Q: The target is a YcfA family protein: MKLPVLKAKDVIATLEKLGFQVDHVTGSHYIMRHPDGRRAVVPCHANKDVKQGVLRSIIRQAGINLEEFKKLV

The starting antibody Fv, with its heavy chain (HC) and light chain (LC) each numbered sequentially, is: VH: QVQLVESGGGVVRPGRSLRLSCAASGFTFSDYDMNWVRQAPGKGLEWVAYIMFTGFFIYYRDSVKGRFTISRDDSKNTLYLQMNSLRTEDTAVYYCARRDYYSSDGEDGEDGLRVWGLGTTVTVSS VL: DIVMTQSPLSLSVTPGEPASISCRSSQSLVNIDGDNFLDWYLQKPGHSPQLLIYLASNRASGVPDRFSGSGSGTEYTLKISRVEAEDVGVYYCMQTYQAPLTFGQGTKLEIK

Backbone model:
Amino acid sequence: MKLPVLKAKDVIATLEKLGFQVDHVTGSHYIMRHPDGRRAVVPCHANKDVKQGVLRSIIRQAGINLEEFKKLV
Amino acid sequence: QVQLVESGGGVVRPGRSLRLSCAASGFTFSDYDMNWVRQAPGKGLEWVAYIMFTGFFIYYRDSVKGRFTISRDDSKNTLYLQMNSLRTEDTAVYYCARRDYYSSDGEDGEDGLRVWGLGTTVTVSS
Amino acid sequence: DIVMTQSPLSLSVTPGEPASISCRSSQSLVNIDGDNFLDWYLQKPGHSPQLLIYLASNRASGVPDRFSGSGSGTEYTLKISRVEAEDVGVYYCMQTYQAPLTFGQGTKLEIK
Repeated sequence: MKLPVLKAKDVIATLEKLGFQVDHVTGSHYIMRHPDGRRAVVPCHANKDVKQGVLRSIIRQAGINLEEFKKLV
Repeated sequence: QVQLVESGGGVVRPGRSLRLSCAASGFTFSDYDMNWVRQAPGKGLEWVAYIMFTGFFIYYRDSVKGRFTISRDDSKNTLYLQMNSLRTEDTAVYYCARRDYYSSDGEDGEDGLRVWGLGTTVTVSS
Repeated sequence: DIVMTQSPLSLSVTPGEPASISCRSSQSLVNIDGDNFLDWYLQKPGHSPQLLIYLASNRASGVPDRFSGSGSGTEYTLKISRVEAEDVGVYYCMQTYQAPLTFGQGTKLEIK
């Protein structure tokens, strides 16, 4: 299944729709947290493409499948 | 052509307020996290505040919490620092600075405070 | 807060000679990826600060190759292989690992 090409800002917006919020910034990563304890780590370069492997990891951390993630983009 | 220009500095008595502006040009302001850094006369650099590109995450140094408010207006490409209850120890040149983040994915970008304004002077004296 | 300690605080150098400035942090600046979140800045007299080195060892665009950075963990060094008159100013290390961002005290470099 093919992952979309997304910028970090689009990934952050999608995670916000899922209830995640930025908790803090460490080095070059936003640490986003959900009230239920889930945690996602997003690169800070807002207008640069997120590597496919990194995006796959973020979707896994968000606890949803790719089909659901795509609908929220 | 990338440029940051601060304004709004001046001389005020303790307890008064000032609002600093930082006008950005030559880049997409809404993509960048922004900072204020200050420097008291004859002293070193001191980080003051940070705002994420979304505007939703903000952080302050302890000595200004509750008195200063950082904000941004992306439609005007402008960063702000509202400074209330000013104290003599707030006397400084105030710089705005753009934070760039390194991407390990390639040759894109450099990390750190890459773009600095010219500074605007705030003097708080009785 | 992460405390950044520079040494020396003042340095007087004969033109053409090397210079070295140390920076120590109160905790490690290394993230999970192995990057060292330590920058070096130069503030020339009457000017805004300018970035020289990011992530401990990378020269920023436009910075001469006589400037180099090294170190890891809690110990970092900026070296200038041959000091020139234009290198006069105050050098700051700064950690970008976590907020609040913190600077060292500065090292004033002068020409003998």

A: Every gain or loss described here, like every structure, is a computational estimate rather than a measurement.

Q: How does the first trial, HC M52T, look for binding?

A: Very poor; predicted binding deteriorates sharply. HC M52, in CDR-H2, rests against a hydrophobic patch formed by target I12, V22 and Y30. The variant cannot be placed reliably on the target, but threonine is probably too short and polar to fill that patch.

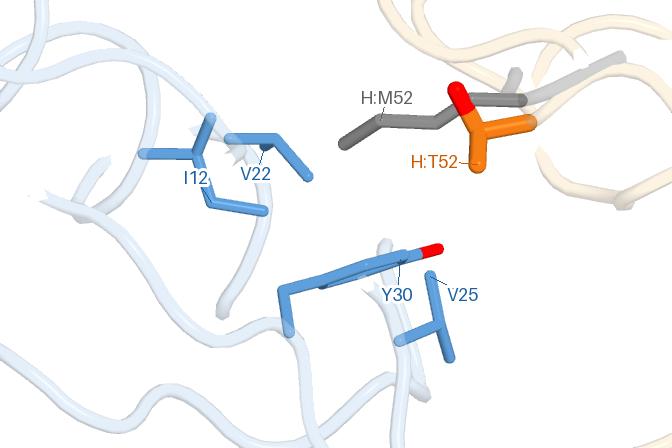
HC M52T, overlaid on the earlier design's pose, with the old side chain gray, the new one orange and target I12, V22, V25 and Y30 blue. Only one of the repeated predictions is pictured each time, with dashes for its possible hydrogen bonds; a bond that most other predictions lack is treated as absent in the text.

Q: Would HC M52D with LC T96L outcompete the running best for the target?

A: No, it is predicted to lose heavily, and its binding geometry is uncertain. Aspartate would bring a charge to the hydrophobic patch that methionine covers, which is usually costly. LC T96, in CDR-L3, only grazes target G27, but its replacement could share the blame.

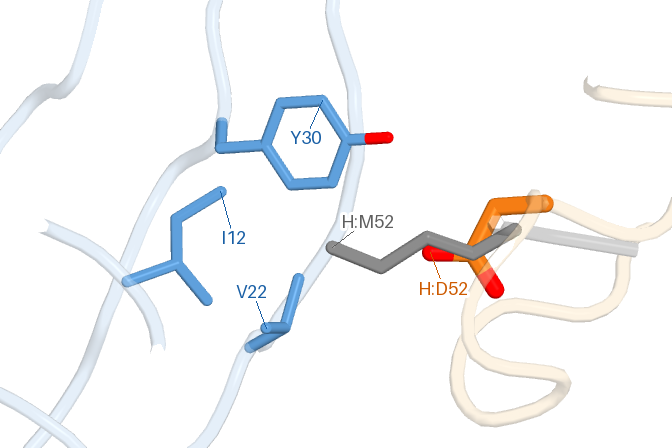
HC M52D beside target I12, V22 and Y30.

Q: Would LC F37N be a stronger or a weaker candidate?

A: Much weaker, by prediction. LC F37, in CDR-L1, lies against target loop residues G27 and S28. Asparagine just brushes G27, and LC Y97 also loses its packing against target T26. The broad ring seems to support this loop in a way a small amide cannot.

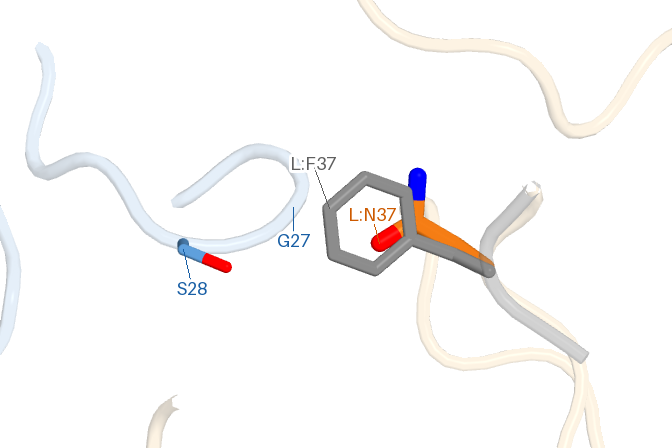
LC F37N beside target G27 and S28.

Q: What is the binding consequence of LC D33N?

A: Decline, predicted to be steep. LC D33, in CDR-L1, has only a marginal contact with target H29, and the variant has no dependable pose. Since asparagine keeps roughly the same shape, the negative charge may matter, but the contacts do not explain so large a loss.

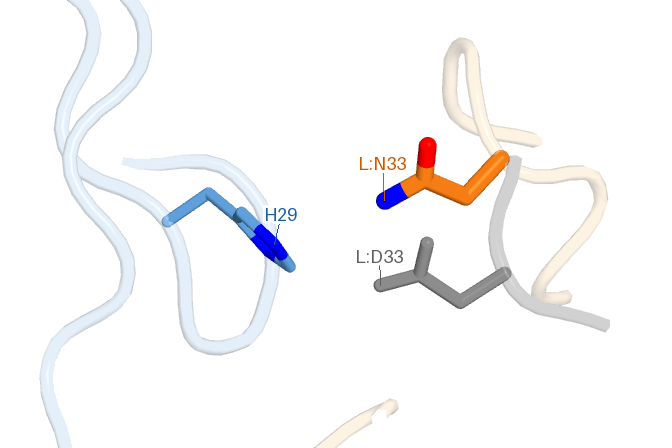
LC D33N beside target H29.

Q: How does HC D111Q look for binding?

A: Poor; computed binding falls a long way. HC D111, in CDR-H3, makes no consistent target contact, and the variant's placement is unresolved, so contacts offer no explanation. The aspartate might help through loop shape or overall charge.

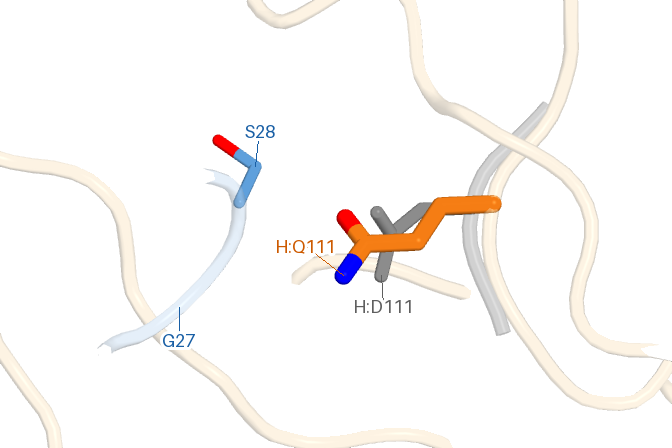
HC D111Q, overlaid on the earlier design's pose, with target G27 and S28.

Q: Would HC F57L with LC T96R outcompete the running best?

A: No, it is expected to lose by a wide margin. HC F57, in CDR-H2, spans the target strand from V22 to V25, and leucine keeps all of that except D23. Arginine at LC 96 skims target G27, as threonine does. Elsewhere, HC F56 gains contact with target V22, but HC M52 loses target I12 and LC Y97 loses target T26. Packing appears to loosen on both chains, and either mutation could be responsible.

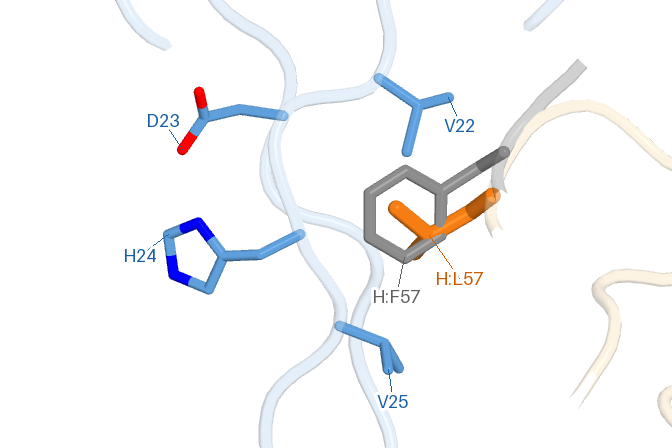
HC F57L beside target V22, D23, H24 and V25.

Q: Is HC F57N alone a stronger or a weaker candidate?

A: Far weaker, as modelled, so the starting design remains the running best. No trustworthy pose emerges, but a small polar side chain probably cannot replace the ring's broad coverage of the target strand.

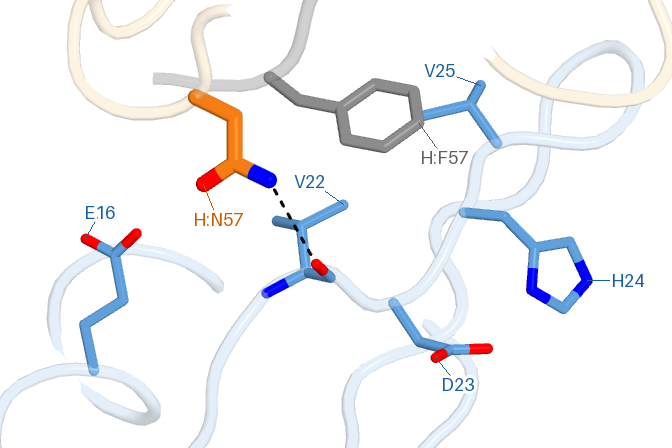
HC F57N with target E16, V22, D23, H24 and V25.

Q: Describe the binding consequence of LC N31D with LC N58K.

A: Improvement, according to the prediction. LC N31, in CDR-L1, has no steady contact, whereas aspartate lightly touches target S28 and H29. LC 58, in CDR-L2, makes no lasting contact as either asparagine or lysine. An acid near the histidine may be favorable, but such light contacts explain little, and neither mutation is tested alone. Both carry forward into the running best.

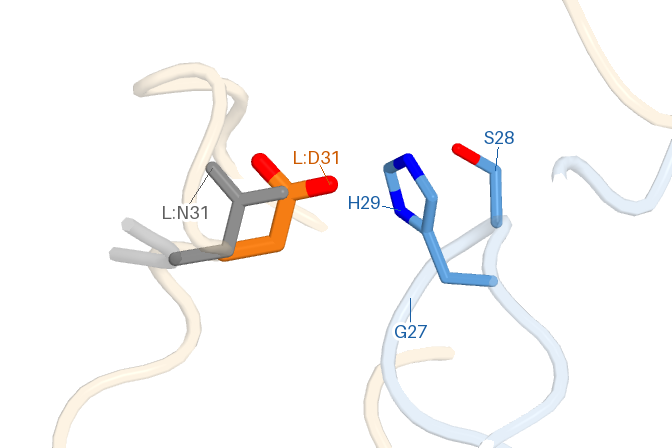
LC N31D beside target G27, S28 and H29.

Q: How does HC G106D with LC Y97L look for binding?

A: Promising: predicted binding improves, and both mutations are kept. HC G106, in CDR-H3, has no stable partner on the target, while aspartate forms a salt bridge with target K51. In CDR-L3, leucine gives up the tyrosine's packing against target T26 but keeps the hydrogen bond to target G27, which runs between backbones and needs no ring. The salt bridge is a plausible source of the gain, though the trial does not separate the two mutations.

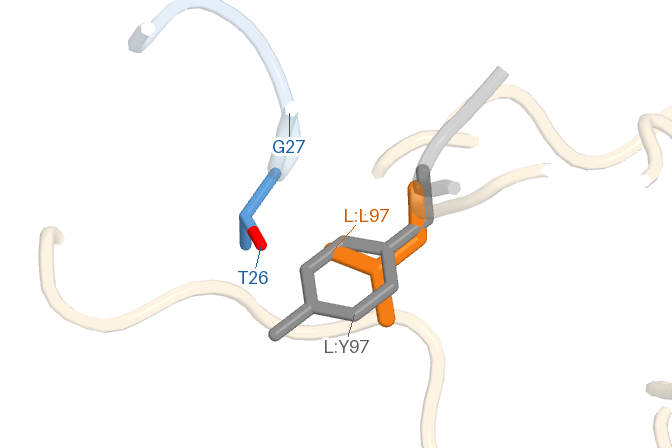
LC Y97L beside target T26 and G27.

Q: Would HC D33F outcompete the running best?

A: No, the prediction puts it far behind. HC D33, in CDR-H1, hydrogen-bonds to target Y30, and phenylalanine trades that bond for packing against target V25 and Y30. Although HC D105 gains a salt bridge with target K51, packing is lost between HC D31 and target N47, HC Y50 and target V25, and HC F53 and target I12. The bulky ring seems to displace its neighbors where a small hydrogen-bond acceptor fits comfortably.

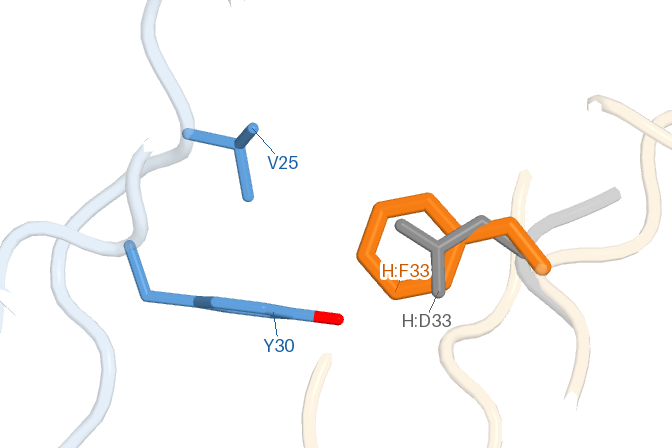
HC D33F beside target V25 and Y30.

Q: Would HC M52W with LC T96Y be stronger or weaker?

A: Much weaker, as computed, with no reliable pose. Tryptophan may be too large and rigid for the space methionine occupies among target I12, V22 and Y30. Tyrosine might likewise crowd target G27, which LC T96 only just reaches. Their effects cannot be told apart.

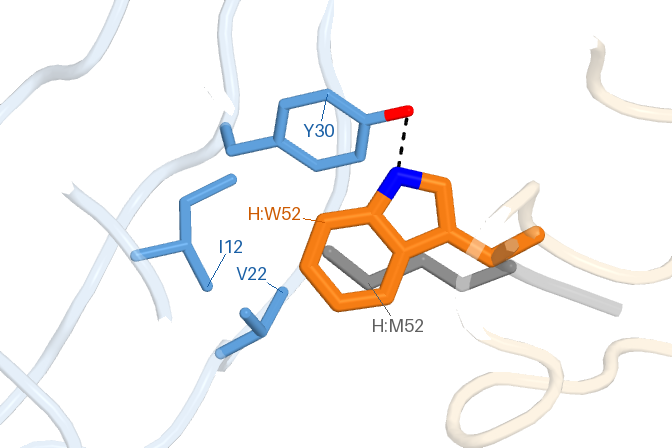
HC M52W beside target I12, V22 and Y30.

Q: What verdict describes the effect of HC F56R on binding?

A: Improvement is the prediction. HC F56, in CDR-H2, makes only glancing contact with E16 on the target helix, whereas arginine forms a salt bridge with it. A long, positive side chain likely suits that glutamate better than a nonpolar ring does. This mutation is made alone, so it earns the credit, and it joins the running best.

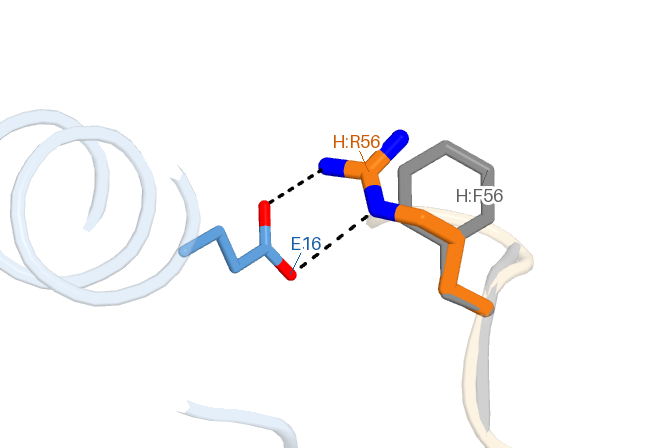
HC F56R beside target E16.

Q: How does HC D31G with LC L97V look for binding?

A: Poor; modelled binding deteriorates. HC D31, in CDR-H1, forms a salt bridge with target K9 and rests against target N47. Glycine loses the bridge and merely brushes target A46 and N47. Valine at LC 97 keeps the backbone hydrogen bond to target G27, so the missing charge pair is the likelier cause, though valine may contribute.

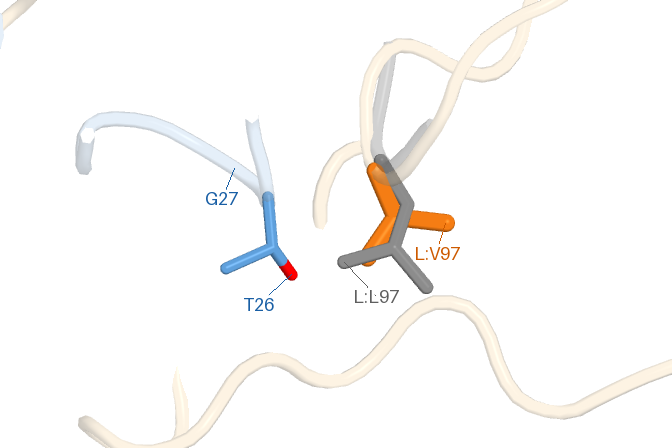
LC L97V beside target T26 and G27.

Q: Would HC F53R with HC R99H outcompete the running best?

A: No, it is expected to lose badly. HC F53, in CDR-H2, nestles among target K9, I12, Y30 and A46. Arginine instead hydrogen-bonds to target Y30 and the backbone of target C44. In CDR-H3, histidine loses HC R99's faint contact with target G27. The salt bridges from HC D31 to target K9 and HC D106 to target K51 also disappear, as does HC S103's packing against target K48. The new hydrogen bonds apparently cannot repay these losses, though neither mutation can be blamed alone.

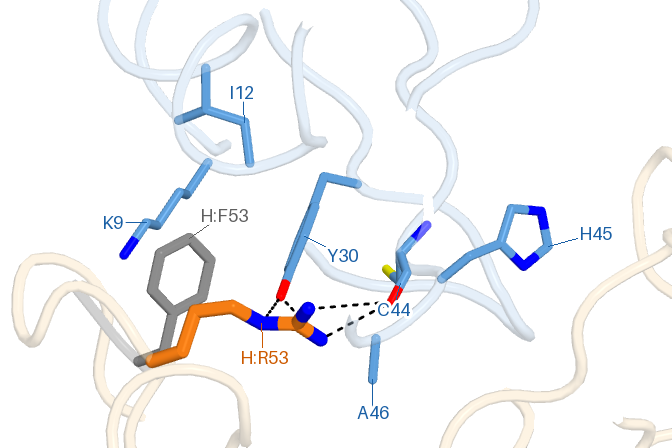
HC F53R with target K9, I12, Y30, C44, H45 and A46.

Q: Would HC Y50R be a stronger or a weaker candidate?

A: Far weaker, the prediction suggests. HC Y50, in CDR-H2, sits against target V25, which arginine scarcely contacts. HC F57 also loses target D23, and HC Y102 loses its backbone hydrogen bond to target H45. A flexible, charged side chain is probably a poor substitute for a ring beside valine.

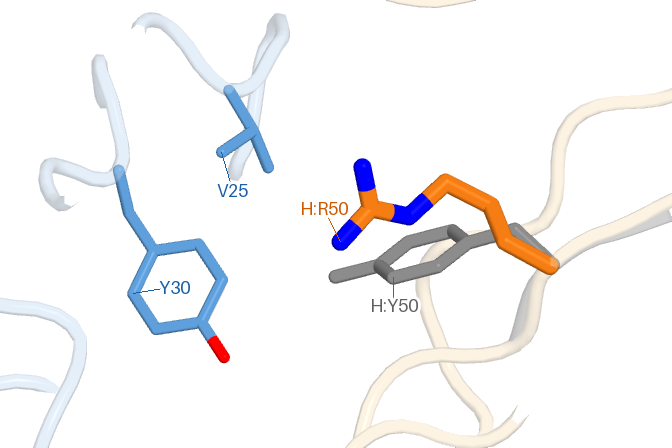
HC Y50R beside target V25 and Y30.

Q: Which design is best overall?

A: The one carrying HC F56R and G106D with LC N31D, N58K and Y97L. It is predicted to bind far better than the start, and its interface is modelled with confidence. Its sequence is: VH: QVQLVESGGGVVRPGRSLRLSCAASGFTFSDYDMNWVRQAPGKGLEWVAYIMFTGRFIYYRDSVKGRFTISRDDSKNTLYLQMNSLRTEDTAVYYCARRDYYSSDDEDGEDGLRVWGLGTTVTVSS VL: DIVMTQSPLSLSVTPGEPASISCRSSQSLVDIDGDNFLDWYLQKPGHSPQLLIYLASKRASGVPDRFSGSGSGTEYTLKISRVEAEDVGVYYCMQTLQAPLTFGQGTKLEIK

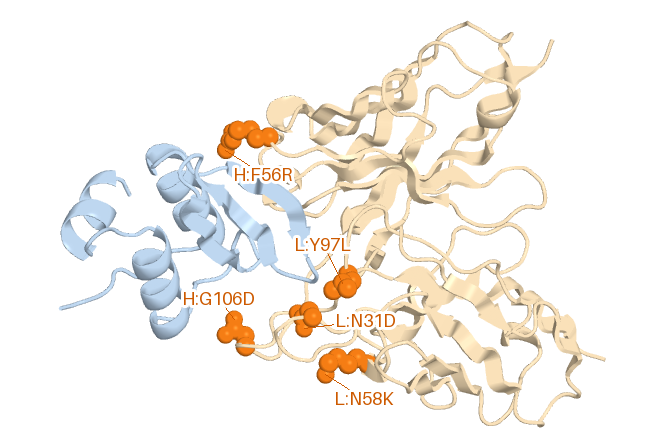
The whole final complex, with the target pale blue, the binder pale orange and the side chains that differ from the start as orange spheres.

Q: What does this target want from a binder?

A: The predictions favor a closely fitted hydrophobic center with complementary charges around it. In the center, they favor methionine at HC 52 and aromatic rings at HC 50, 53 and 57, together covering target I12, Y30 and the strand from V22 to V25. The small HC D33 supplies a hydrogen bond to target Y30.

Around that, they favor acids facing the target's lysines: HC D31 for K9, HC D105 and D106 for K51, and HC D108 for K48. Arginine at HC 56 complements target E16.

Along the target's loops, the favored design has an aromatic LC F37 against G27 and S28, the LC 97 backbone bonded to G27, and HC Y101, Y102 and S103 meeting S28, C44, H45 and K48. It also includes LC D31 and K58, which are supported only as a pair.

The predictions argue against small polar or charged replacements at the hydrophobic positions, against bulk at HC 33, and against neutralizing LC D33 or HC D111, even though those acids make little or no direct contact with the target.